# Two-helix minibinder against an *Alistipes* N-acetyltransferase: residue-by-residue changes

The target is an N-acetyltransferase from *Alistipes* sp., possibly one domain of the full protein. Enzymes of this family move an acetyl group from acetyl-CoA onto an amine.

Target sequence: MAKHNVKNNRDEERYEMEVDGELAVIEYDFPQEGVIVLTHTFVPEHLEGRGLGSELVEAVLGDIRDQGWKMVPQCGFVAHYVQRHPQWEELLYNEVTVE

The binder is a 76-residue minibinder that meets the target with two helices.

Starting binder sequence: QNPPPGSPAGLAERARRLQQYLIPLPFAGITRERFEAKLRKYERAGNAKRAAEYRRKVDIIIENAKYWRRLYEQNR

Folding the sequences together gives this model.
């Protein structure tokens, strides 16, 4: 479990981690059942350099696994994280037949 | 991981890389259409705050698509 609480705010379509009164978020879309598209990662500037982006990604990927979803990491931050931590590759949506 | 390009392992690695780049591009189109529809909905409703939010989201999706296209072209 993450050191800070991370919640899935479905109304805003984002995961949120509150630190020192500010939010670090991963935004998403959910275009089809079971497939979450991670579109943007944001960490407030004054919280940078503390490893909070990685903590947020770990918590989000853990929730995706717990939900039984597959993900499309459109956000480069998440995509790069998965490349460096291949244990999460099992969550990647791997259907190749798109348009 | 740099197997010869024509070997079985090299073909598998190329297929894996192409899959990684091809899947985000179509979803960028899908998500863009979905976010644009929400943008138009909020514009018609006069909800300037939500319209600005979905404008930002559309712009981000456009930038994501440029990123993934560049990676695909670099790894063709």
């Amino acid at each position: 479990m993450a050191k800070h609480n991370v919640k899935n705010n479905r109304d805003e379509e984002r995961y949120e981690m509150e630190v020192d009164g500010e939010l670090a978020v991963i935004e998403y879309d959910f275009p089809q059942e079971g497939v979450i598209v991670l579109t943007h990662t944001f960490v407030p500037e004054h919280l940078e350099g503390r490893g909070l982006g990685s903590e947020l990604v770990e918590a989000v990927l853990g929730d995706i696994r717990d939900q039984g979803w597959k993900m499309v990491p459109q956000c480069g931050f998440v995509a790069h994280y998965v490349q460096r931590h291949p244990q999460w590759e099992e969550l990647l949506y791997n259907e190749v037949t798109v348009e | 991981q740099n197997p010869p390009p024509g070997s079985p392992a090299g073909l598998a690695e190329r297929a894996r890389r192409l899959q990684q780049y091809l899947i985000p591009l179509p979803f960028a189109g899908i998500t863009r259409e979905r976010f644009e529809a929400k943008l138009r909905k909020y514009e018609r409703a006069g909800n300037a705050k939500r319209a600005a939010e979905y404008r930002r989201k559309v712009d981000i999706i456009i930038e994501n698509a440029k990123y993934w296209r560049r990676l695909y072209e670099q790894n063709r």

The target site mixes two characters. Val35, Val37, Val72, Pro31 and Tyr93 offer greasy surface, while Glu12, Glu13, Glu27, Asp29 and Glu95 supply negative charge. Gln74 lies between them as a polar partner. Binder helix 1 covers the greasy part and Asp29; helix 2 runs past the glutamates, Thr39 and His40.

All structures here are modelled, and every effect on binding is a computed judgement from how a structure prediction model rated the interface, not a measurement. Each variant is compared with the reference, meaning the best design so far.

## R34A

Arg34, in binder helix 1, formed a salt bridge with target Asp29 and lay against Asp29 and Pro31. This change cut it back to alanine.

Adding R34A to the binder should make binding much weaker, so the reference stayed as it was. Ala34 kept only a faint touch on Asp29. The likely reason is the lost positive charge opposite an aspartate.

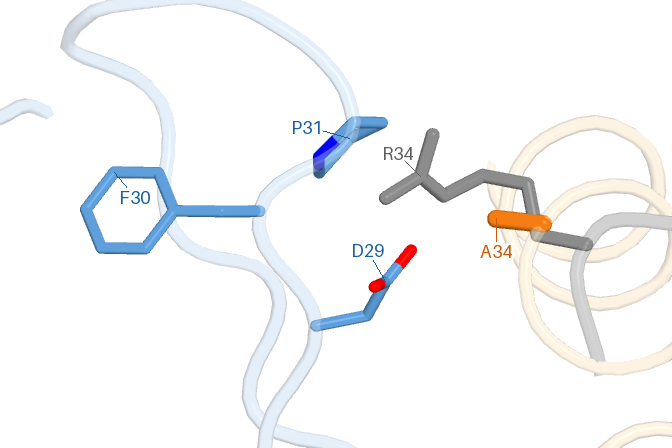
Close-up of R34A, with the old side chain in gray, the new one in orange and target residues Asp29, Phe30 and Pro31 in blue. Only one of the repeated predictions is pictured each time, with dashes for its possible hydrogen bonds; some don't hold up in repeat predictions, and the text doesn't count them.

## N64H

Asn64, in binder helix 2, used its side chain to hydrogen-bond the backbone of target Thr39 and also rested on Gln74. Here it became histidine, which is larger and aromatic.

When N64H is applied, contact with the target should weaken greatly, and the change was dropped. The model gave no trustworthy placement for this variant, so its new contacts can't be read. The bulkier ring may simply have fitted poorly.

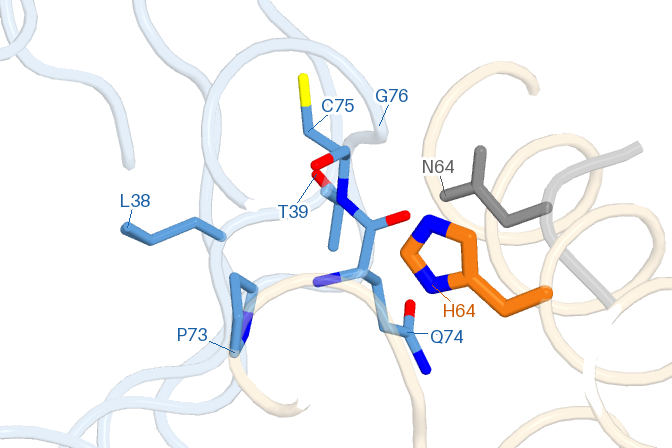
Close-up of N64H, laid onto the earlier design's pose, with target residues Thr39, Pro73 and Gln74 among those drawn.

## P24H with N64M

Pro24, in helix 1, lay against target Gln74 and hydrogen-bonded it through its own backbone. This variant made it histidine and also turned Asn64, with the contacts just described, into methionine.

The pair was predicted to leave the binder about as sticky toward the target as before, so it was not carried forward. His24 kept the backbone bond to Gln74 and leaned on Pro73. Met64 only grazed Gln74 and Gly76, and its bond to Thr39 was gone. One change may have offset the other, but the pair can't settle that.

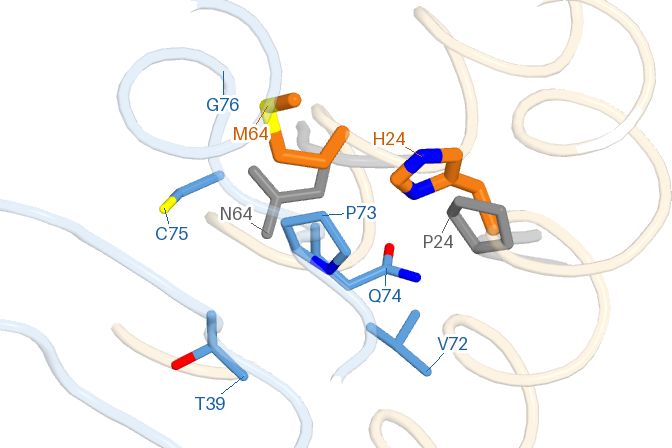
Close-up of P24H and N64M, with target residues Thr39, Pro73 and Gln74 among those drawn.

## R50P with I60V

Both positions are in helix 2. Arg50 held a salt bridge with target Glu12, and Ile60 sat against His40. The changes were to proline and to the slightly smaller valine.

Adding R50P and I60V to the binder should make binding much weaker, and the reference was kept. No dependable pose emerged. Proline removes the charge and tends to disrupt helices, which makes it the likelier culprit, though the two changes were not separated.

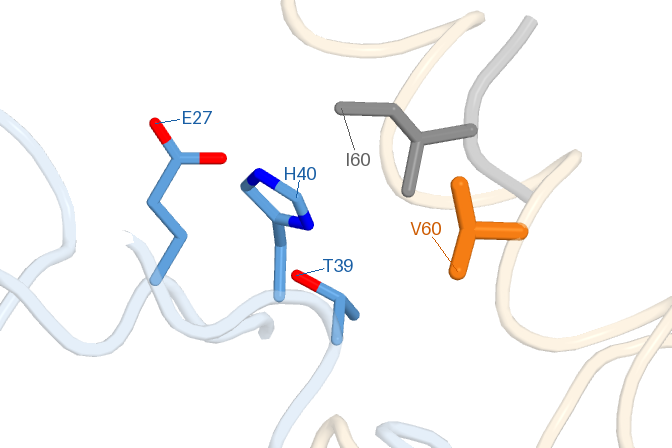
Close-up of I60V, laid onto the earlier design's pose, with target residues Glu27, Thr39 and His40 drawn.

## A28G with Y54H

Ala28, in helix 1, only brushed target Gln74. Tyr54, in helix 2, hydrogen-bonded Glu13. They became glycine and histidine.

When A28G and Y54H are applied together, contact with the target should weaken greatly, so neither was kept. Again the placement was too uncertain to read. Glycine loosens helices, which may have contributed, but the blame can't be divided.

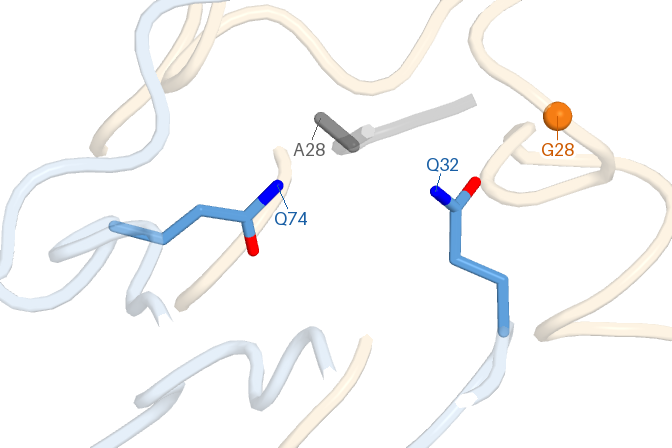
Close-up of A28G, laid onto the earlier design's pose, with target residues Gln32 and Gln74 drawn.

## R34L

This variant returned to Arg34 and its salt bridge with target Asp29, this time swapping in leucine, which keeps some bulk but has no charge.

The binder was predicted to become far less sticky toward the target, and the reference stood. The pose was not reliable enough to list contacts. As with alanine, the missing positive charge is the plausible cause; leucine's extra bulk did not make up for it.

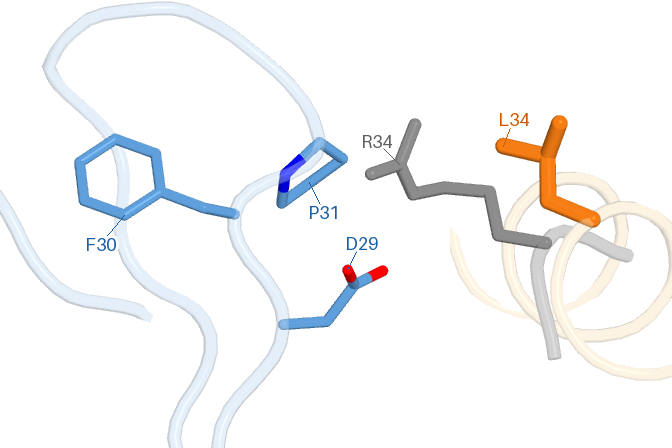
Close-up of R34L, laid onto the earlier design's pose, with target residues Asp29, Phe30 and Pro31 drawn.

## F35H

Phe35, next door in helix 1, rested against the same target Asp29. The change replaced its greasy ring with histidine, which is aromatic but polar.

Adding F35H to the binder should make binding tighter, and this variant became the new reference. His35 still lay against Asp29, while Ile23 gained contact with Leu92, Pro26 with Val72 and Phe27 with Gln32. A polar ring may suit an acidic neighbour better than a greasy one, though the contact itself looked much the same.

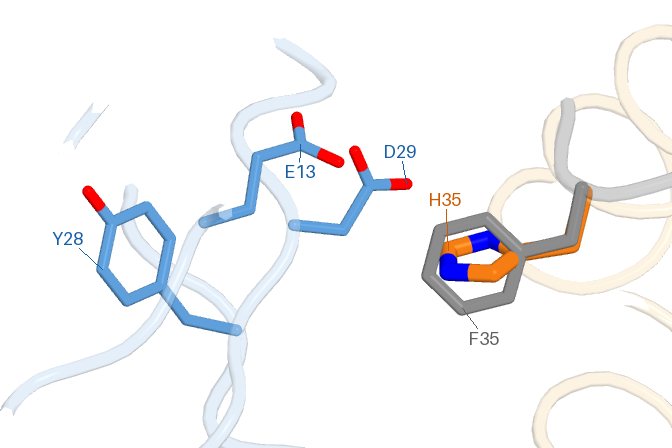
Close-up of F35H, with target residues Glu13, Tyr28 and Asp29 drawn.

## Q20R

Gln20, near the start of the helix 1 contact region, lay against target Gln83. It was changed to arginine, which is longer and positively charged.

When Q20R is applied, contact with the target should weaken, so the F35H design remained the reference. Arg20 found no lasting partner on the target. Losing the Gln83 contact without a replacement fits the result.

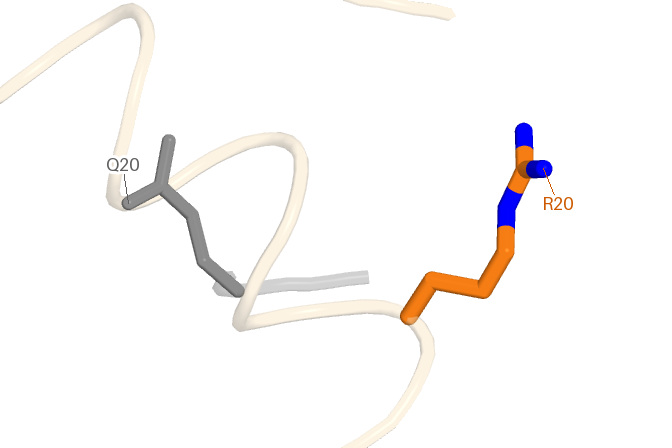
Close-up of Q20R, with the old binder laid onto the new pose and no target residue close enough to be drawn.

## Q19R with P26R

Both changes put arginine into helix 1. Gln19 had no lasting target contact. Pro26 lay against target Val72 and Tyr93, and its backbone hydrogen-bonded Gln74.

This pair was predicted to render the binder stickier toward the target, and both changes were carried forward. Arg26 gave up the proline's contacts for a salt bridge with Glu95, while Arg19 still touched nothing steadily. The new charge pairing at 26 is the likelier source of the gain, but the changes were made together.

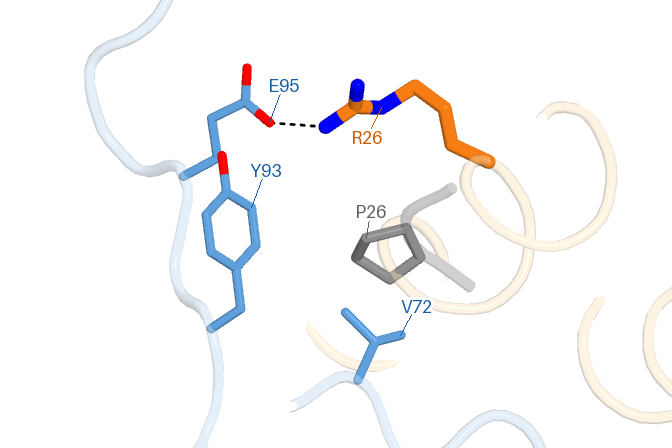
Close-up of P26R, with target residues Val72, Tyr93 and Glu95 drawn.

## W68G

Trp68, late in helix 2, hydrogen-bonded the backbone of target Gln74 through its side chain and covered Ala79. Glycine removed that side chain altogether.

Adding W68G to the binder should make binding weaker, and the reference did not move. Gly68 had no lasting contact, and the hydrogen bonds from Tyr54 to Glu13 and from Asn64 to Gln74 also vanished. Arg19 picked up Val96. Losing a large aromatic surface probably explains the drop.

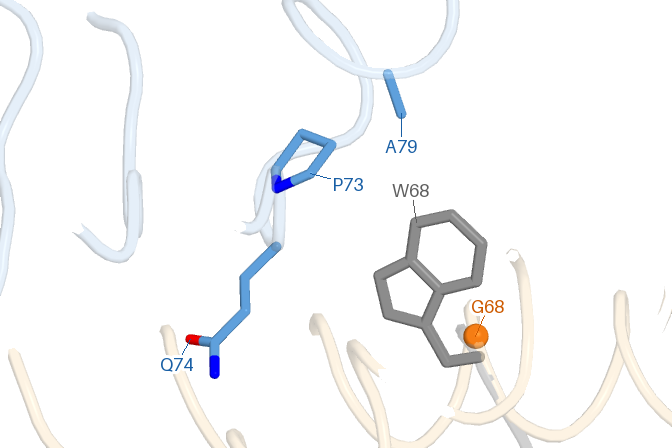
Close-up of W68G, with target residues Pro73, Gln74 and Ala79 drawn.

## I23Y with R50K

Ile23, in helix 1, sat against target Val72. Arg50, in helix 2, paired with Glu12. The changes were to tyrosine and to lysine, which keeps the positive charge.

When I23Y and R50K are applied, contact with the target should persist at about the same strength, so they were left out. Tyr23 reached Tyr93, Asn94 and Glu95, with hydrogen bonds to the last two, and Lys50 kept the salt bridge. Thr31 lost a bond to Gln74. The contacts don't explain why the added ones brought no predicted gain.

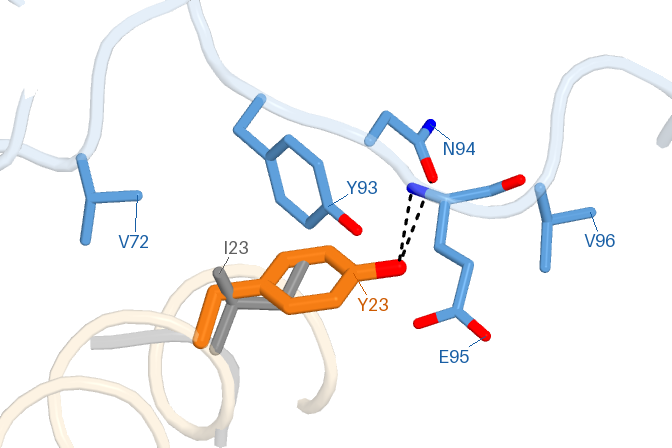
Close-up of I23Y, with target residues Val72, Tyr93, Asn94 and Glu95 among those drawn.

## E53D with Y67W

Glu53, in helix 2, sat near target Glu27, two negative charges side by side. Tyr67, further along, lay against Gly76. They became aspartate and tryptophan.

The binder was predicted to be about as sticky toward the target as before, and the reference was retained. The shorter Asp53 no longer had a lasting contact, and Trp67 added Ala79 to Gly76. Trading one aromatic for another probably changed little.

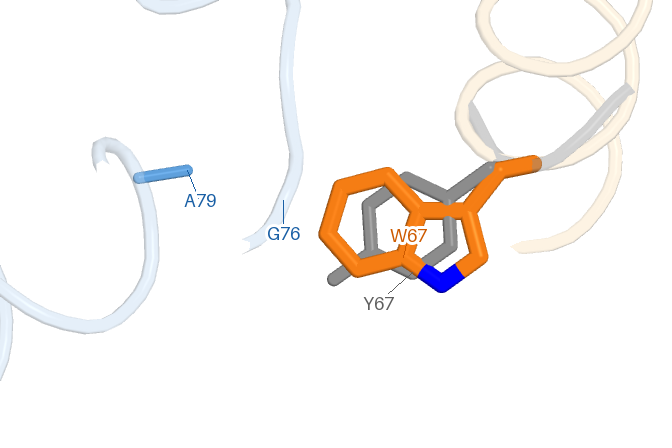
Close-up of Y67W, with target residues Gly76 and Ala79 drawn.

## Y54L with I60V

In helix 2, Tyr54 hydrogen-bonded target Glu13 and Ile60 sat against His40. Here they became leucine and valine.

Adding Y54L and I60V to the binder should make binding about the same, so neither was adopted. Leu54 lost the bond to Glu13, while Val60 stayed against His40. Valine is close to isoleucine in size and greasiness, which may be why that contact survived.

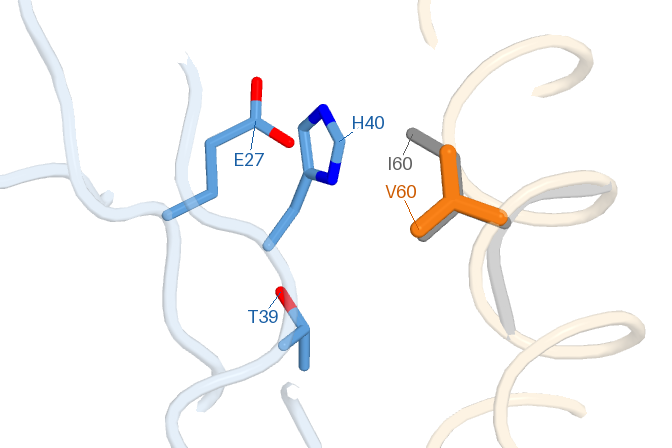
Close-up of I60V, with target residues Glu27, Thr39 and His40 drawn.

## E53K with I60A

This variant reversed the charge at Glu53, the residue near target Glu27, and trimmed Ile60, the residue against His40, to alanine.

When E53K and I60A are applied, contact with the target should weaken greatly, and the reference was unchanged. Lys53 did gain a salt bridge with Glu12, but Arg50 lost its own bridge to that residue. Asn64 lost its bond to Gln74, Lys57 paired with Glu27, and Ala60 touched nothing steadily. Alanine may be too small to reach His40, though its share of the loss is unknown.

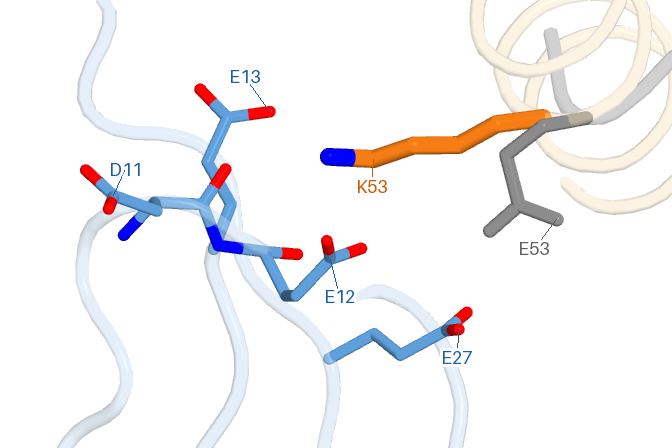
Close-up of E53K, with target residues Asp11, Glu12, Glu13 and Glu27 drawn.

## R19Q with P24Q

Arg19, in helix 1, had no lasting contact, and this change restored the original glutamine. Pro24, now resting on target Val72, also became glutamine.

The pair was predicted to make the binder stickier toward the target, and it became the new reference. Gln24's side chain hydrogen-bonded the backbone of Pro73, and its own backbone bonded Gln74. Gln19 merely skimmed Glu95. Nearby, Gln20 gained bonds to Asn94 and the backbone of Tyr93, and Ile23 reached Tyr93, while Thr31 lost Val37 and Gln74. A polar side chain at 24 plausibly helped, but the credit is shared.

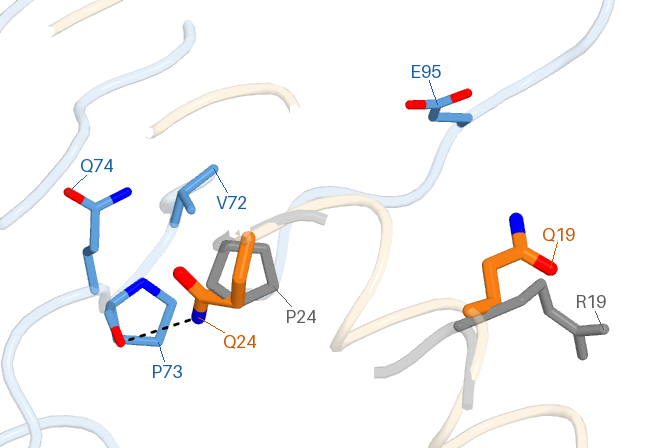
Close-up of P24Q and R19Q, with target residues Val72, Pro73, Gln74 and Glu95 drawn.

## Q20Y with R26Q

Both residues are in helix 1. Gln20 hydrogen-bonded target Asn94 and the backbone of Tyr93, and Arg26 held the salt bridge with Glu95. They became tyrosine and glutamine.

Adding Q20Y and R26Q to the binder should make binding no different to speak of, so the reference stayed put. Tyr20 leaned on Leu92 and Gln26 hydrogen-bonded Thr97. Ile23 lost Glu95 and Asn64 lost Gln74. New contacts seem to have roughly balanced the lost ones.

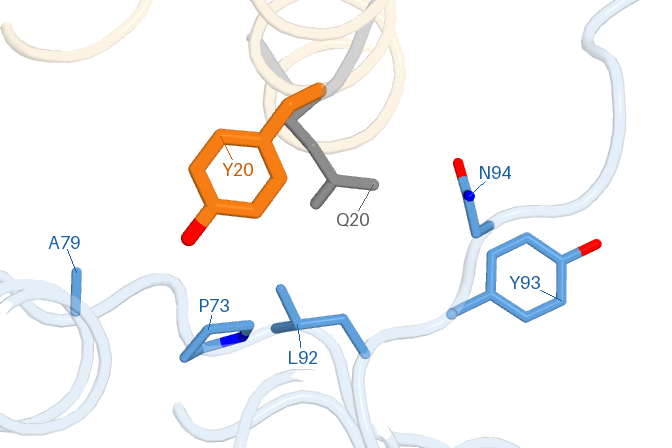
Close-up of Q20Y, with target residues Leu92, Tyr93 and Asn94 among those drawn.

## I30V with R56P

Ile30, in helix 1, lay against target Pro31. Arg56, in helix 2, formed a salt bridge with Glu27. The changes were to valine and proline.

When I30V and R56P are applied, contact with the target should weaken, and neither was kept. Val30 held on to Pro31, but Pro56 had no lasting contact. Lys57 took up Glu27, while Tyr54 lost Glu13 and Asn64 lost Gln74. A proline within a helix, with the charge gone too, is the likelier cause.

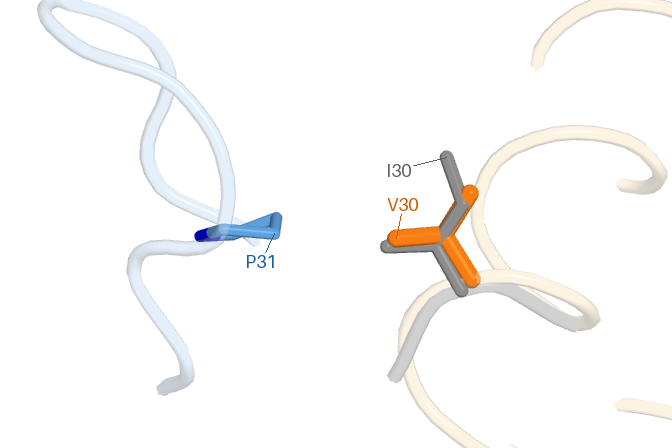
Close-up of I30V, with target residue Pro31 drawn.

## I61Y with N64L

In helix 2, Ile61 sat against target Thr39, and Asn64 hydrogen-bonded both Gln74 and the backbone of Thr39. They became tyrosine and leucine.

The binder was predicted to turn far less sticky toward the target, so the reference held. Tyr61 moved to Gln74, including a hydrogen bond, but Leu64 touched nothing steadily. Contacts from Gln20 to Asn94, His35 to Asp29 and Arg56 to Glu27 also disappeared. Leucine can't replace asparagine's hydrogen bonds, which may explain part of the loss.

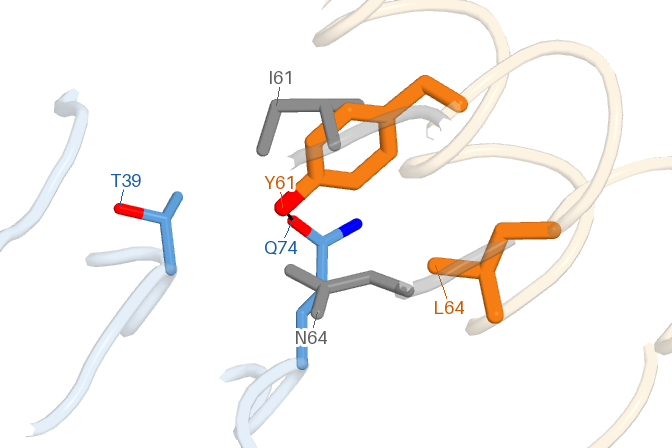
Close-up of I61Y and N64L, with target residues Thr39 and Gln74 drawn.

## The overall best design

The best design was the one reached with R19Q and P24Q. It differs from the start by P24Q, P26R and F35H, and its predicted improvement over the start is large.

Final binder sequence: QNPPPGSPAGLAERARRLQQYLIQLRFAGITRERHEAKLRKYERAGNAKRAAEYRRKVDIIIENAKYWRRLYEQNR

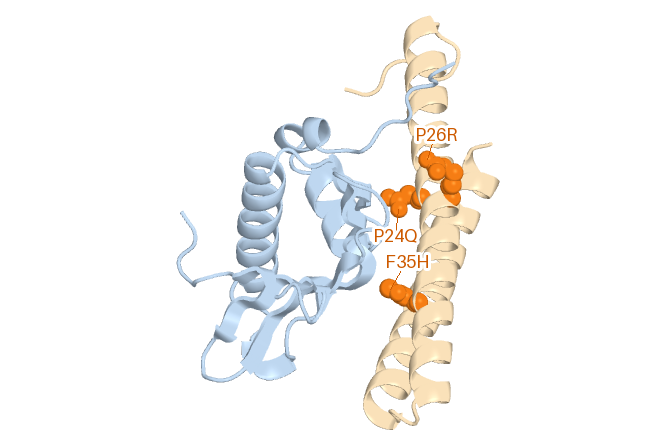
The whole final complex, with the target in pale blue, the binder in pale orange and the side chains that differ from the start as orange spheres.

## What this target wants from a binder

The clearest preference in these predictions is a positive charge at binder position 34, facing target Asp29: alanine and leucine, each tested alone, both came out far worse. Next door at 35, histidine was favored over phenylalanine, also in a test of its own. Trp68 deserves to stay, since glycine there was predicted to cost binding.

Elsewhere the evidence is shared between changes. Arginine at 26, near Glu95, and glutamine at 24, near Pro73 and Gln74, each arrived in a winning pair. Glutamine at 26 was roughly neutral alongside Q20Y, so the arginine may not be essential. At 20, glutamine was favored over arginine, and tyrosine was tolerated in that same pair.

In helix 2, the predictions favor keeping Asn64. Histidine alone was far worse, leucine lost heavily alongside I61Y, and methionine broke even only beside P24H. Position 60 seems to want a branched, greasy side chain against His40: valine was tolerated in one pair, whereas alanine appeared in a losing one. Positive residues at 50 and 56 suit Glu12 and Glu27, and lysine at 50 kept its salt bridge.

What to avoid, then, is removing the charge opposite Asp29, stripping the aromatic at 68, and placing proline in helix 2, where both variants containing one lost. It is also risky to count contacts as gains in themselves: I23Y added several and E53K added a salt bridge, yet neither variant was predicted to bind better.